The target is the hydrolase TatD from Bacteroidales: MTQYLRTGPQTMFFFNSTKDVNAHCHDRSAKLVTLDLSEYNDCKLEREDQQFMVGLHPWNTVDDEMYDTFDILSTAITDPRVVGIGEVGIDPLHGASVERQEQLLRYQLRVANEARLPVMFHIVRRYDILIKLFKELKPVASWAVHGFRSSPEVASQLADLGIYMSIGLKFNPETLKAIPRNLILLETDELPDSAIRDVITAVAQVRGRSRRVVSRVARENLRRFLNSGQKSL

The starting binder is a nanobody, numbered sequentially: QVKLQESGGGLVQPGESLTLSCAVSVRITNSSILGWYRQAPGKQREMVASIGAFDYTKYLDSVKGRFTVSRDNTKNTVKLQMNSLKPEDTAIYYCNARIFSRGSDTEYWGQGTQVTVSS

Predicted starting complex, target first:
């Protein structure tokens, strides 16, 4: 991923830019698209100008064998358009047992570390598992939690570890105020990519900042997140 | 240069066991797929056993229950435990490794080791 200049000229593009802000989106027309492993082979052939997060979502976990799915992950990490591992995580309300989900999550996190790729998480209720794994695995690239709506206390715990928190339209305003500015990502999730403008507006209102500042900070944060595993020799 | 070095082959009697080992000079990762193939005279090379993503194993039907593939990523090795050997298992056995990394998907083969089960 090539670095680009942060200080833009005083142009209309700069004032209205939502480019490179959306960190988590299932809209296949977006520049950064989150795909389940089962979708990757078809989608990677459709558009050469996109980047992908690829992973086995906890909702798609079962107690059956997962060999074919994880072969896809092995080949996906060879693709320079795959810029991270996600959406992965833990959800006790769906999919396989939490114990099975953690086994599958640990595997994907080891692959991410070996490939030096950042990780985007789906976490419901079990932030204790996320924190445990972070401390155990000591990832070489950044982690982020998608759709973050938990308490300011959980946000503080994640921030202490340097974990990014991705904010969509459904958020806890007190939590959003508590997240360090350098750890905020923005997302549309299941909404169209264009809805990122509404997210920027909502965040700007709560944090008392202009939409331009929110957009610029989110863009810088996303770039840092996606490049967090890169080494300079 | 990348090298896969097989060891443990030889001549055995029916019903006996052998352990094949393969030392891999390139780093084996959790995404790697490793395995063993064999080729008998006049036949095509066939997959005998593989161990891949999430340590999922596959076996040729005729060896299921008799052969066990395993790997040790810290020692960069893959092994094939061959029990209850039969004359039809006689073949040259090749180690295979498929290594995935950013921008690379490379398959490596060993030189092969002879396993002969007397008839």
């Amino acid at each position: 991923m090539t670095q680009y200049l942060r200080t833009g000229p005083q142009t209309m593009f700069f004032f209205n830019s939502t480019k490179d802000v959306n960190a988590h989106c299932h809209d296949r027309s977006a520049k950064l698209v989150t795909l389940d492993l089962s979708e990757y082979n078809d989608c990677k052939l459709e558009r050469e100008d996109q980047q992908f997060m690829v992973g086995l979502h906890p909702w798609n976990t079962v107690d059956d064998e997962m060999y074919d799915t994880f072969d896809i992950l092995s080949t996906a990490i060879t693709d320079p358009r795959v810029v991270g591992i996600g959406e992965v995580g833990i959800d006790p309300l769906h999919g396989a047992s939490v114990e099975r989900q953690e086994q599958l999550l640990r595997y994907q996190l080891r692959v991410a570390n070996e490939a030096r790729l950042p990780v985007m998480f789906h976490i419901v209720r079990r932030y204790d598992i996320l924190i445990k794994l972070f401390k155990e695995l000591k990832p070489v690239a950044s982690w982020a939690v998608h759709g973050f709506r938990s308490s300011p206390e959980v946000a503080s715990q994640l921030a202490d570890l340097g974990i990014y928190m991705s904010i969509g339209l459904k958020f806890n305003p007190e939590t959003l105020k508590a997240i360090p500015r350098n750890l905020i990502l923005l997302e549309t999730d299941e909404l169209p990519d264009s809805a990122i403008r509404d997210v920027i507006t909502a965040v700007a209102q709560v944090r008392g900042r202009s939409r331009r500042v929110v957009s610029r900070v989110a863009r810088e944060n996303l770039r840092r997140f996606l490049n967090s595993g890169q080494k300079s020799l | 240069q990348v090298k896969l070095q097989e060891s443990g082959g030889g001549l055995v009697q029916p019903g006996e066991s052998l352990t094949l080992s393969c030392a891999v000079s390139v780093r084996i990762t959790n995404s790697s797929i490793l395995g063993w193939y064999r080729q008998a005279p006049g036949k095509q090379r066939e997959m005998v056993a593989s161990i891949g993503a999430f340590d999922y194993t596959k076996y040729l039907d005729s060896v299921k229950g008799r052969f066990t593939v395993s790997r040790d990523n810290t020692k960069n090795t893959v092994k094939l435990q061959m029990n209850s050997l039969k004359p039809e298992d006689t073949a040259i056995y090749y180690c295979n490794a498929r290594i995935f990394s950013r921008g690379s998907d490379t398959e490596y083969w060993g030189q092969g080791t002879q396993v002969t089960v007397s008839s």

All structures and binding effects here are computed, not measured, and may be mistaken.

What happens when the binder's CDR1 takes N30H and S31D? This step is predicted to be severely damaging relative to the starting design, our first template. There, N30 hydrogen-bonds to the target's Y107 and E114 and lies against R110, while S31 touches the target's S74. The variant has no reliable pose, and neither mutation can be singled out.

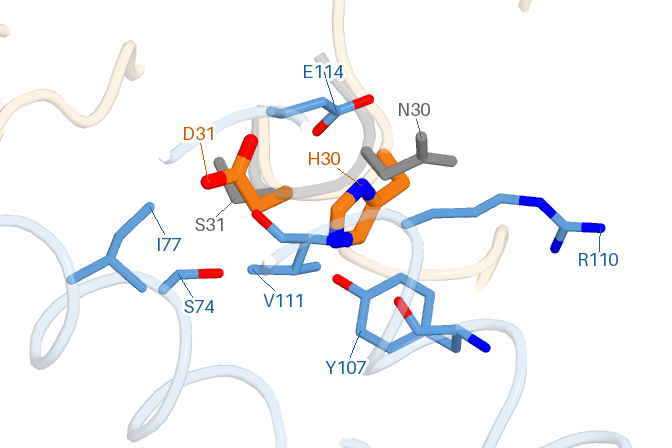
N30H and S31D overlaid on the template's pose near S74, Y107, R110 and E114, with old side chains gray, new ones orange and target residues blue. Here and below, any dashes link polar atoms that lie close in one sampled model; the text goes by what most predictions agree on, which may be fewer bonds.

How do N30D and S31N fare at the same positions? They are predicted to be damaging. N31 preserves the contacts with the target's S74, but D30 trades the hydrogen bonds to Y107 and E114 for a salt bridge with R110. An acid that suits R110 may be unwelcome beside the acidic E114.

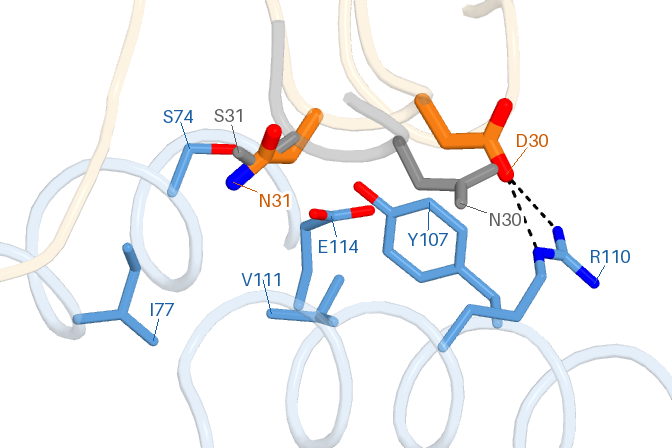
N30D and S31N with the target's S74, Y107, R110 and E114.

What about S31H with I33R, also in CDR1? Heavy damage is predicted. In the template, S31 sits against the target's S74 and I33 only grazes D71. Both replacements are larger, so crowding is possible, but no dependable pose remains to show it.

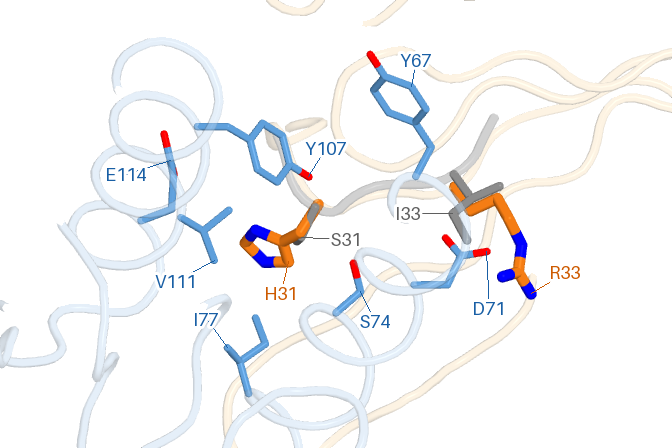
S31H and I33R near the target's D71, S74 and Y107.

What does I33V do on its own? It is predicted to be tolerated, without displacing the template. The shorter valine gives up the faint touch on the target's D71, which apparently matters little, and the binder's F54 gains a backbone hydrogen bond to Y107.

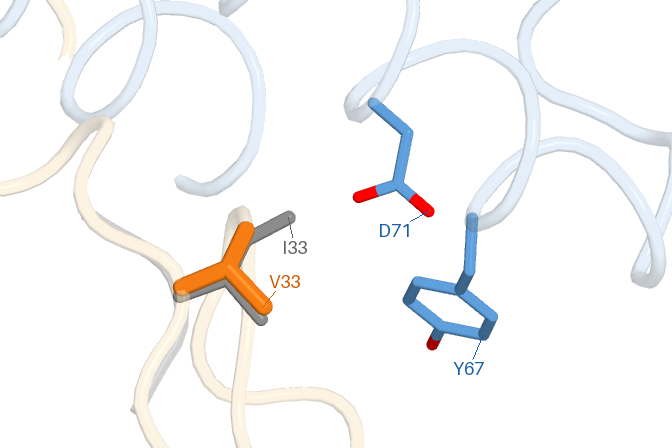
I33V beside the target's Y67 and D71.

How does the binder respond to N30R in CDR1 and F54Y in CDR2? The prediction is that this step is damaging. R30 forms a salt bridge with the target's E114 but brings positive charge close to R110. Y54 keeps the ring's packing on the target's F70, L104 and Y107, loses Q103 and hydrogen-bonds to R100. Charge repulsion could outweigh the new bonds, though either mutation may be responsible.

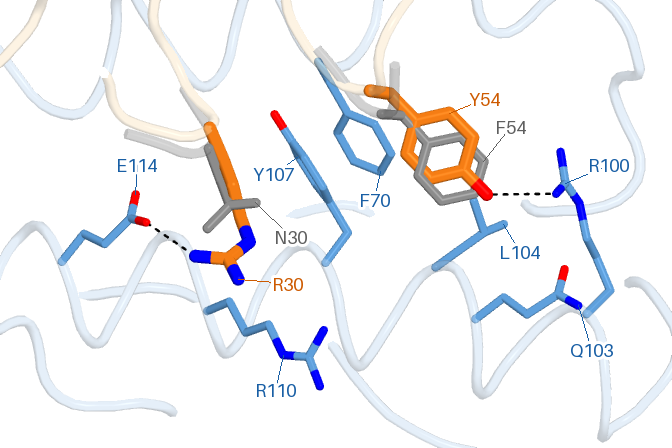
N30R and F54Y among the target's F70, R100, L104, Y107, R110 and E114.

What follows from Y56W in CDR2 and G103L in CDR3? Together they are predicted to be damaging. W56 reaches the target's Y67, where tyrosine had no lasting contact. L103 touches the target's P80, but the backbone hydrogen bond that glycine made with T78 shifts to I77. The loop may need glycine's flexibility, although this step cannot separate the mutations.

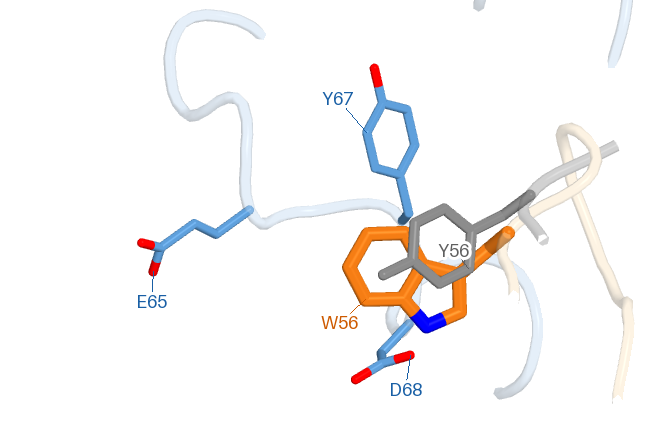
Y56W near the target's E65, Y67 and D68.

What is the effect of S31A in CDR1 with R98G in CDR3? They are predicted to be highly damaging. Alanine removes the hydroxyl beside the target's S74, and glycine removes a side chain that only brushed T75. The pose becomes uncertain, and such light contacts do not explain so large a loss.

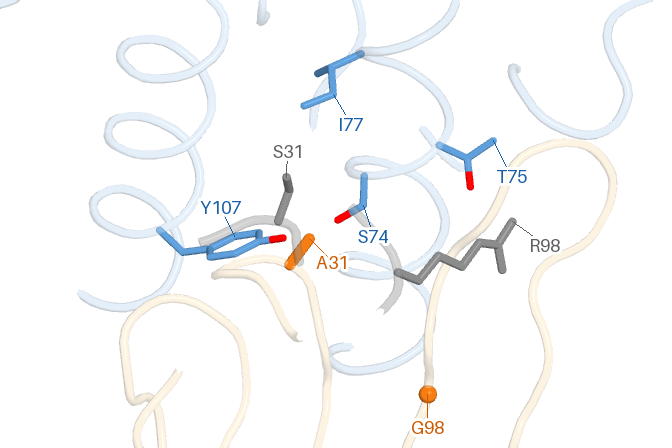
S31A and R98G with the target's S74, T75, I77 and Y107.

And if CDR2 receives Y56F alone? This mutation is predicted to be advantageous, and the variant becomes the template. Tyrosine had no stable partner, whereas F56 nestles against the target's Y67 and F70. Without the hydroxyl, the ring probably settles more easily on this aromatic patch. The binder's N30 also gains a hydrogen bond to R110, and S31 reaches V111. Its F100 and R102 lose their packing on the target's I77, evidently an affordable cost.

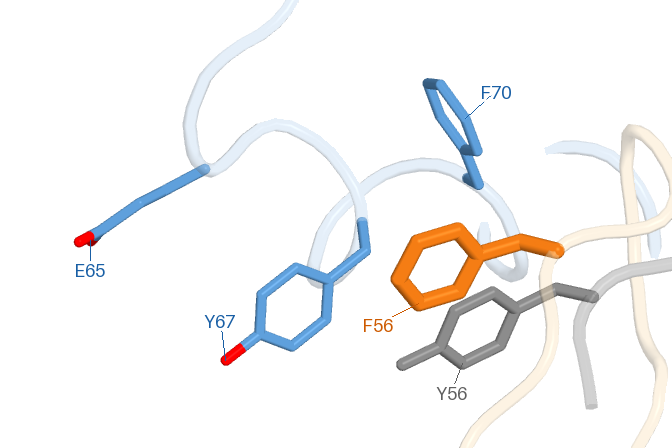
Y56F beside the target's E65, Y67 and F70.

What does S31D do by itself in CDR1? It is predicted to be severely damaging. The template's serine fits against the target's S74 and V111, while aspartate leaves no trustworthy pose. Since the similarly sized asparagine kept its S74 contacts earlier, charge is a plausible cause, with a carboxylate poorly placed near the hydrophobic V111 and acidic E114.

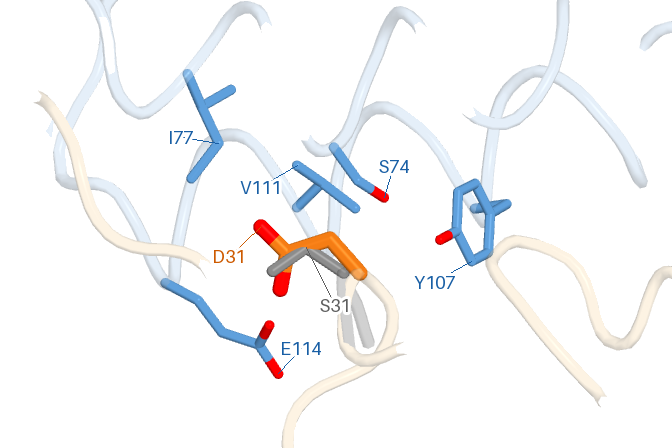
S31D overlaid on the template's pose near the target's S74, V111 and E114.

How do S31R and I33F compare with the template? This CDR1 pair is predicted to be strongly damaging. S31 rested on the target's S74 and V111, and I33 had come to lie against D71. With both enlarged, no convincing pose is found, perhaps because the loop has too little room against these helices.

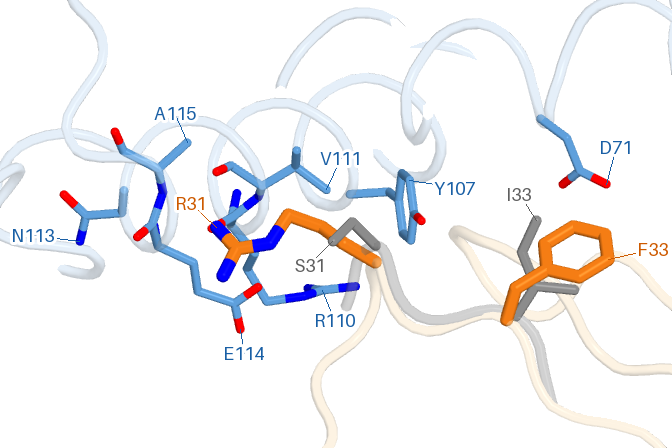
S31R and I33F overlaid on the template's pose near the target's D71, V111 and E114.

What happens with S104D in CDR3? The predicted effect is very damaging. Serine and aspartate alike only skim the target's T78, so local contacts do not explain it. Farther away, the binder's S31 loses V111, and its F54 exchanges the target's L56 and L73 for Q103.

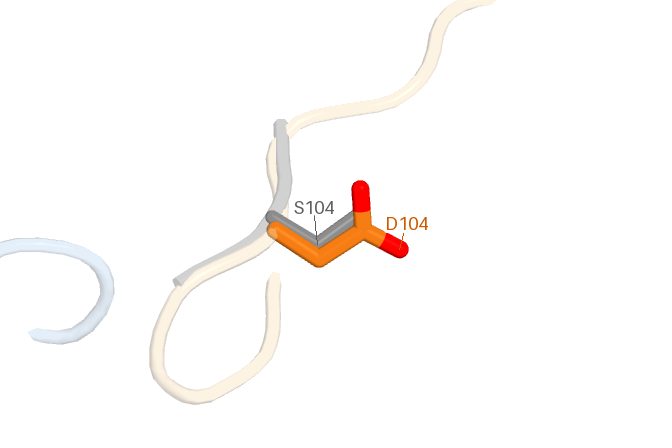
S104D, with no target residue close enough to be drawn.

What about I33Y in CDR1 with R102S in CDR3? This step is predicted to be deeply damaging, and the pose is no longer reliable. The template's R102 hydrogen-bonds to the target's backbone at I77, D79 and V82, which serine is probably too short to reproduce. However, Y33 also adds bulk where isoleucine met D71, so the cause remains open.

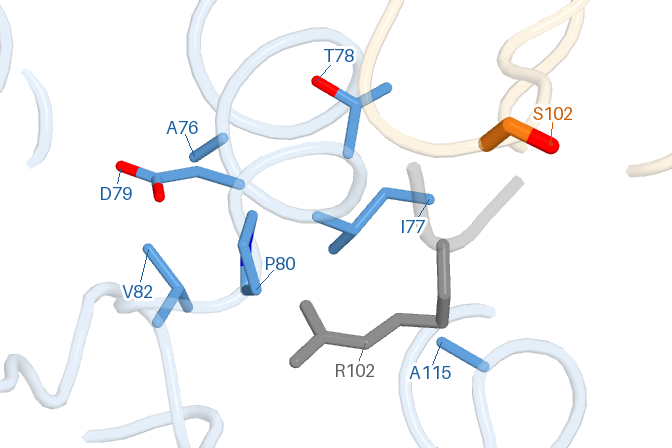
R102S overlaid on the template's pose near the target's I77, D79 and V82.

How does the design fare with T29L in CDR1 and G52V in CDR2? The pair is predicted to be advantageous and joins Y56F in the template. L29 lies against the target's E114, as threonine did. V52 packs against Y67 and F70, whereas glycine only grazed D71 and Y107. The binder's S31 gains hydrogen bonds to E114 and its I33 reaches S74, while the bonds from N30 to R110 and from A53 to D71 disappear. Better filling of the aromatic patch is a reasonable explanation, but neither mutation is tested alone.

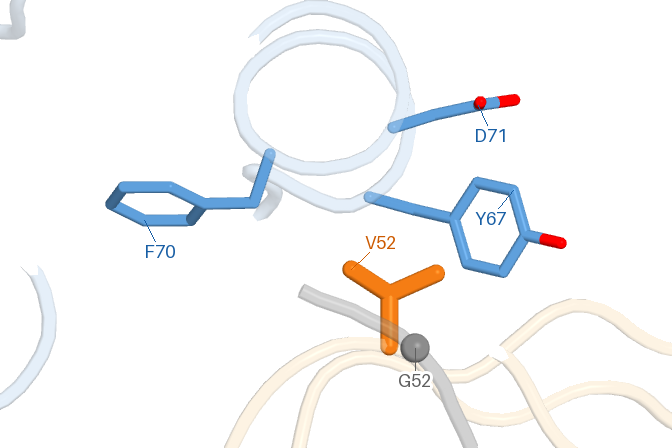
G52V with the target's Y67, F70 and D71.

What do D55E and T57A bring to CDR2? They are predicted to be tolerated, and the template stands. The longer E55 forms a salt bridge with the target's R100, where aspartate had no steady partner, and position 57 still hardly touches Y67. A bridge at the interface's edge may gain little because water competes for both charges.

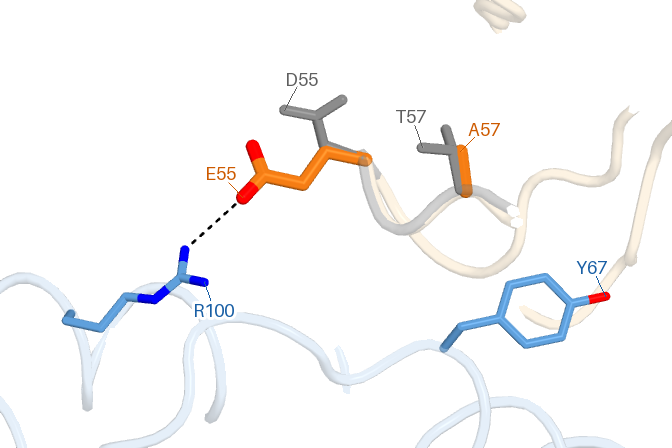
D55E and T57A near the target's Y67 and R100.

Does S101T in CDR3 change the picture? It is predicted to be tolerated, with no real difference, and is not kept. Both side chains only brush the target's I77 and T78, so the added methyl finds little to do. The binder's S31 loses its side-chain hydrogen bond to E114 without evident cost.

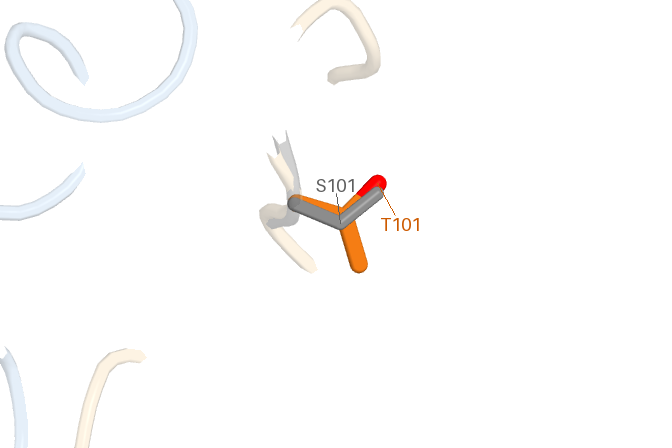
S101T, with no target residue near enough to appear.

What results from N30S in CDR1 together with D55E in CDR2? This combination is predicted to be tolerated, leaving the template unchanged. S30 packs less extensively than asparagine but retains the hydrogen bonds to the target's Y107 and E114, and E55 again pairs with R100. A short, neutral hydrogen-bonding side chain seems sufficient at position 30.

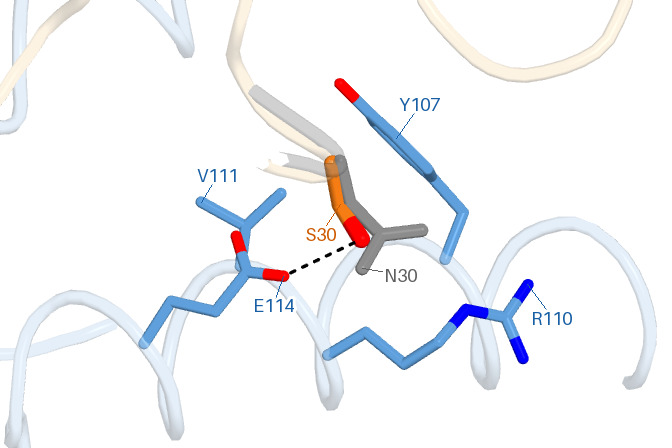
N30S beside the target's Y107, R110 and E114.

And what does N30K do in CDR1? It is predicted to be damaging. Lysine keeps the backbone hydrogen bonds to the target's Y107 and E114, but loses asparagine's side-chain bond to E114 and its packing on Y107. With the aspartate and arginine variants, this suggests that either charge sits badly between the oppositely charged R110 and E114.

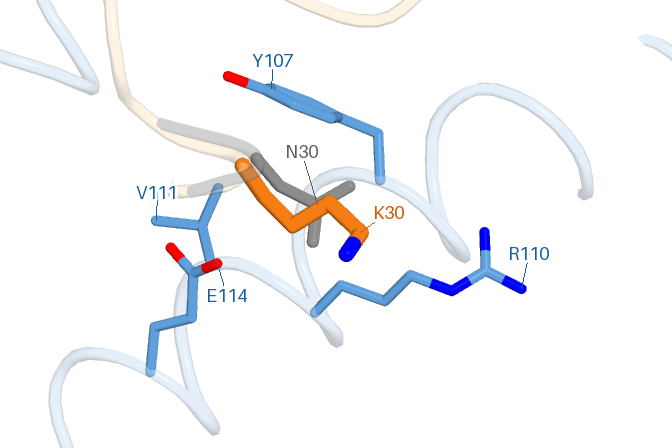
N30K beside the target's Y107, R110 and E114.

The best design overall carries T29L, G52V and Y56F. It is predicted to bind far better than the start, with a confidently modelled interface: QVKLQESGGGLVQPGESLTLSCAVSVRILNSSILGWYRQAPGKQREMVASIVAFDFTKYLDSVKGRFTVSRDNTKNTVKLQMNSLKPEDTAIYYCNARIFSRGSDTEYWGQGTQVTVSS

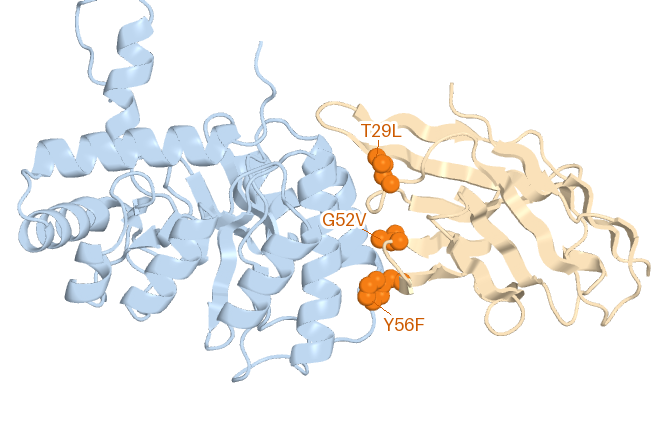
The final complex, with the target pale blue, the binder pale orange and the side chains that differ from the start as orange spheres.

The predictions favor a binder that covers the target's helical patch of Y67, F70, L104 and Y107 with nonpolar side chains, here V52, A53, F54 and F56. The clearest single gain is phenylalanine in place of tyrosine at 56. Along the edge of this patch, the binder's S50 hydrogen-bonds to Y67 and K58 pairs with D68, though neither was varied.

Near the target's E114, the predictions favor small, neutral hydrogen-bonding residues: asparagine or serine at binder position 30 and serine at 31, beside L29. Isoleucine or valine suits position 33. In CDR3, the favored arrangement keeps F100 against the target's S74, T75, I77 and T78, R102 reaching the backbone of I77, D79 and V82, and G103 bonded to T78, although none of these was mutated alone.

The predictions weigh against charge at binder positions 30 and 31, aspartate at 104 and, less certainly, bulky residues at 31 and 33. An added salt bridge is not enough by itself, as none of the steps that introduce one improves predicted binding.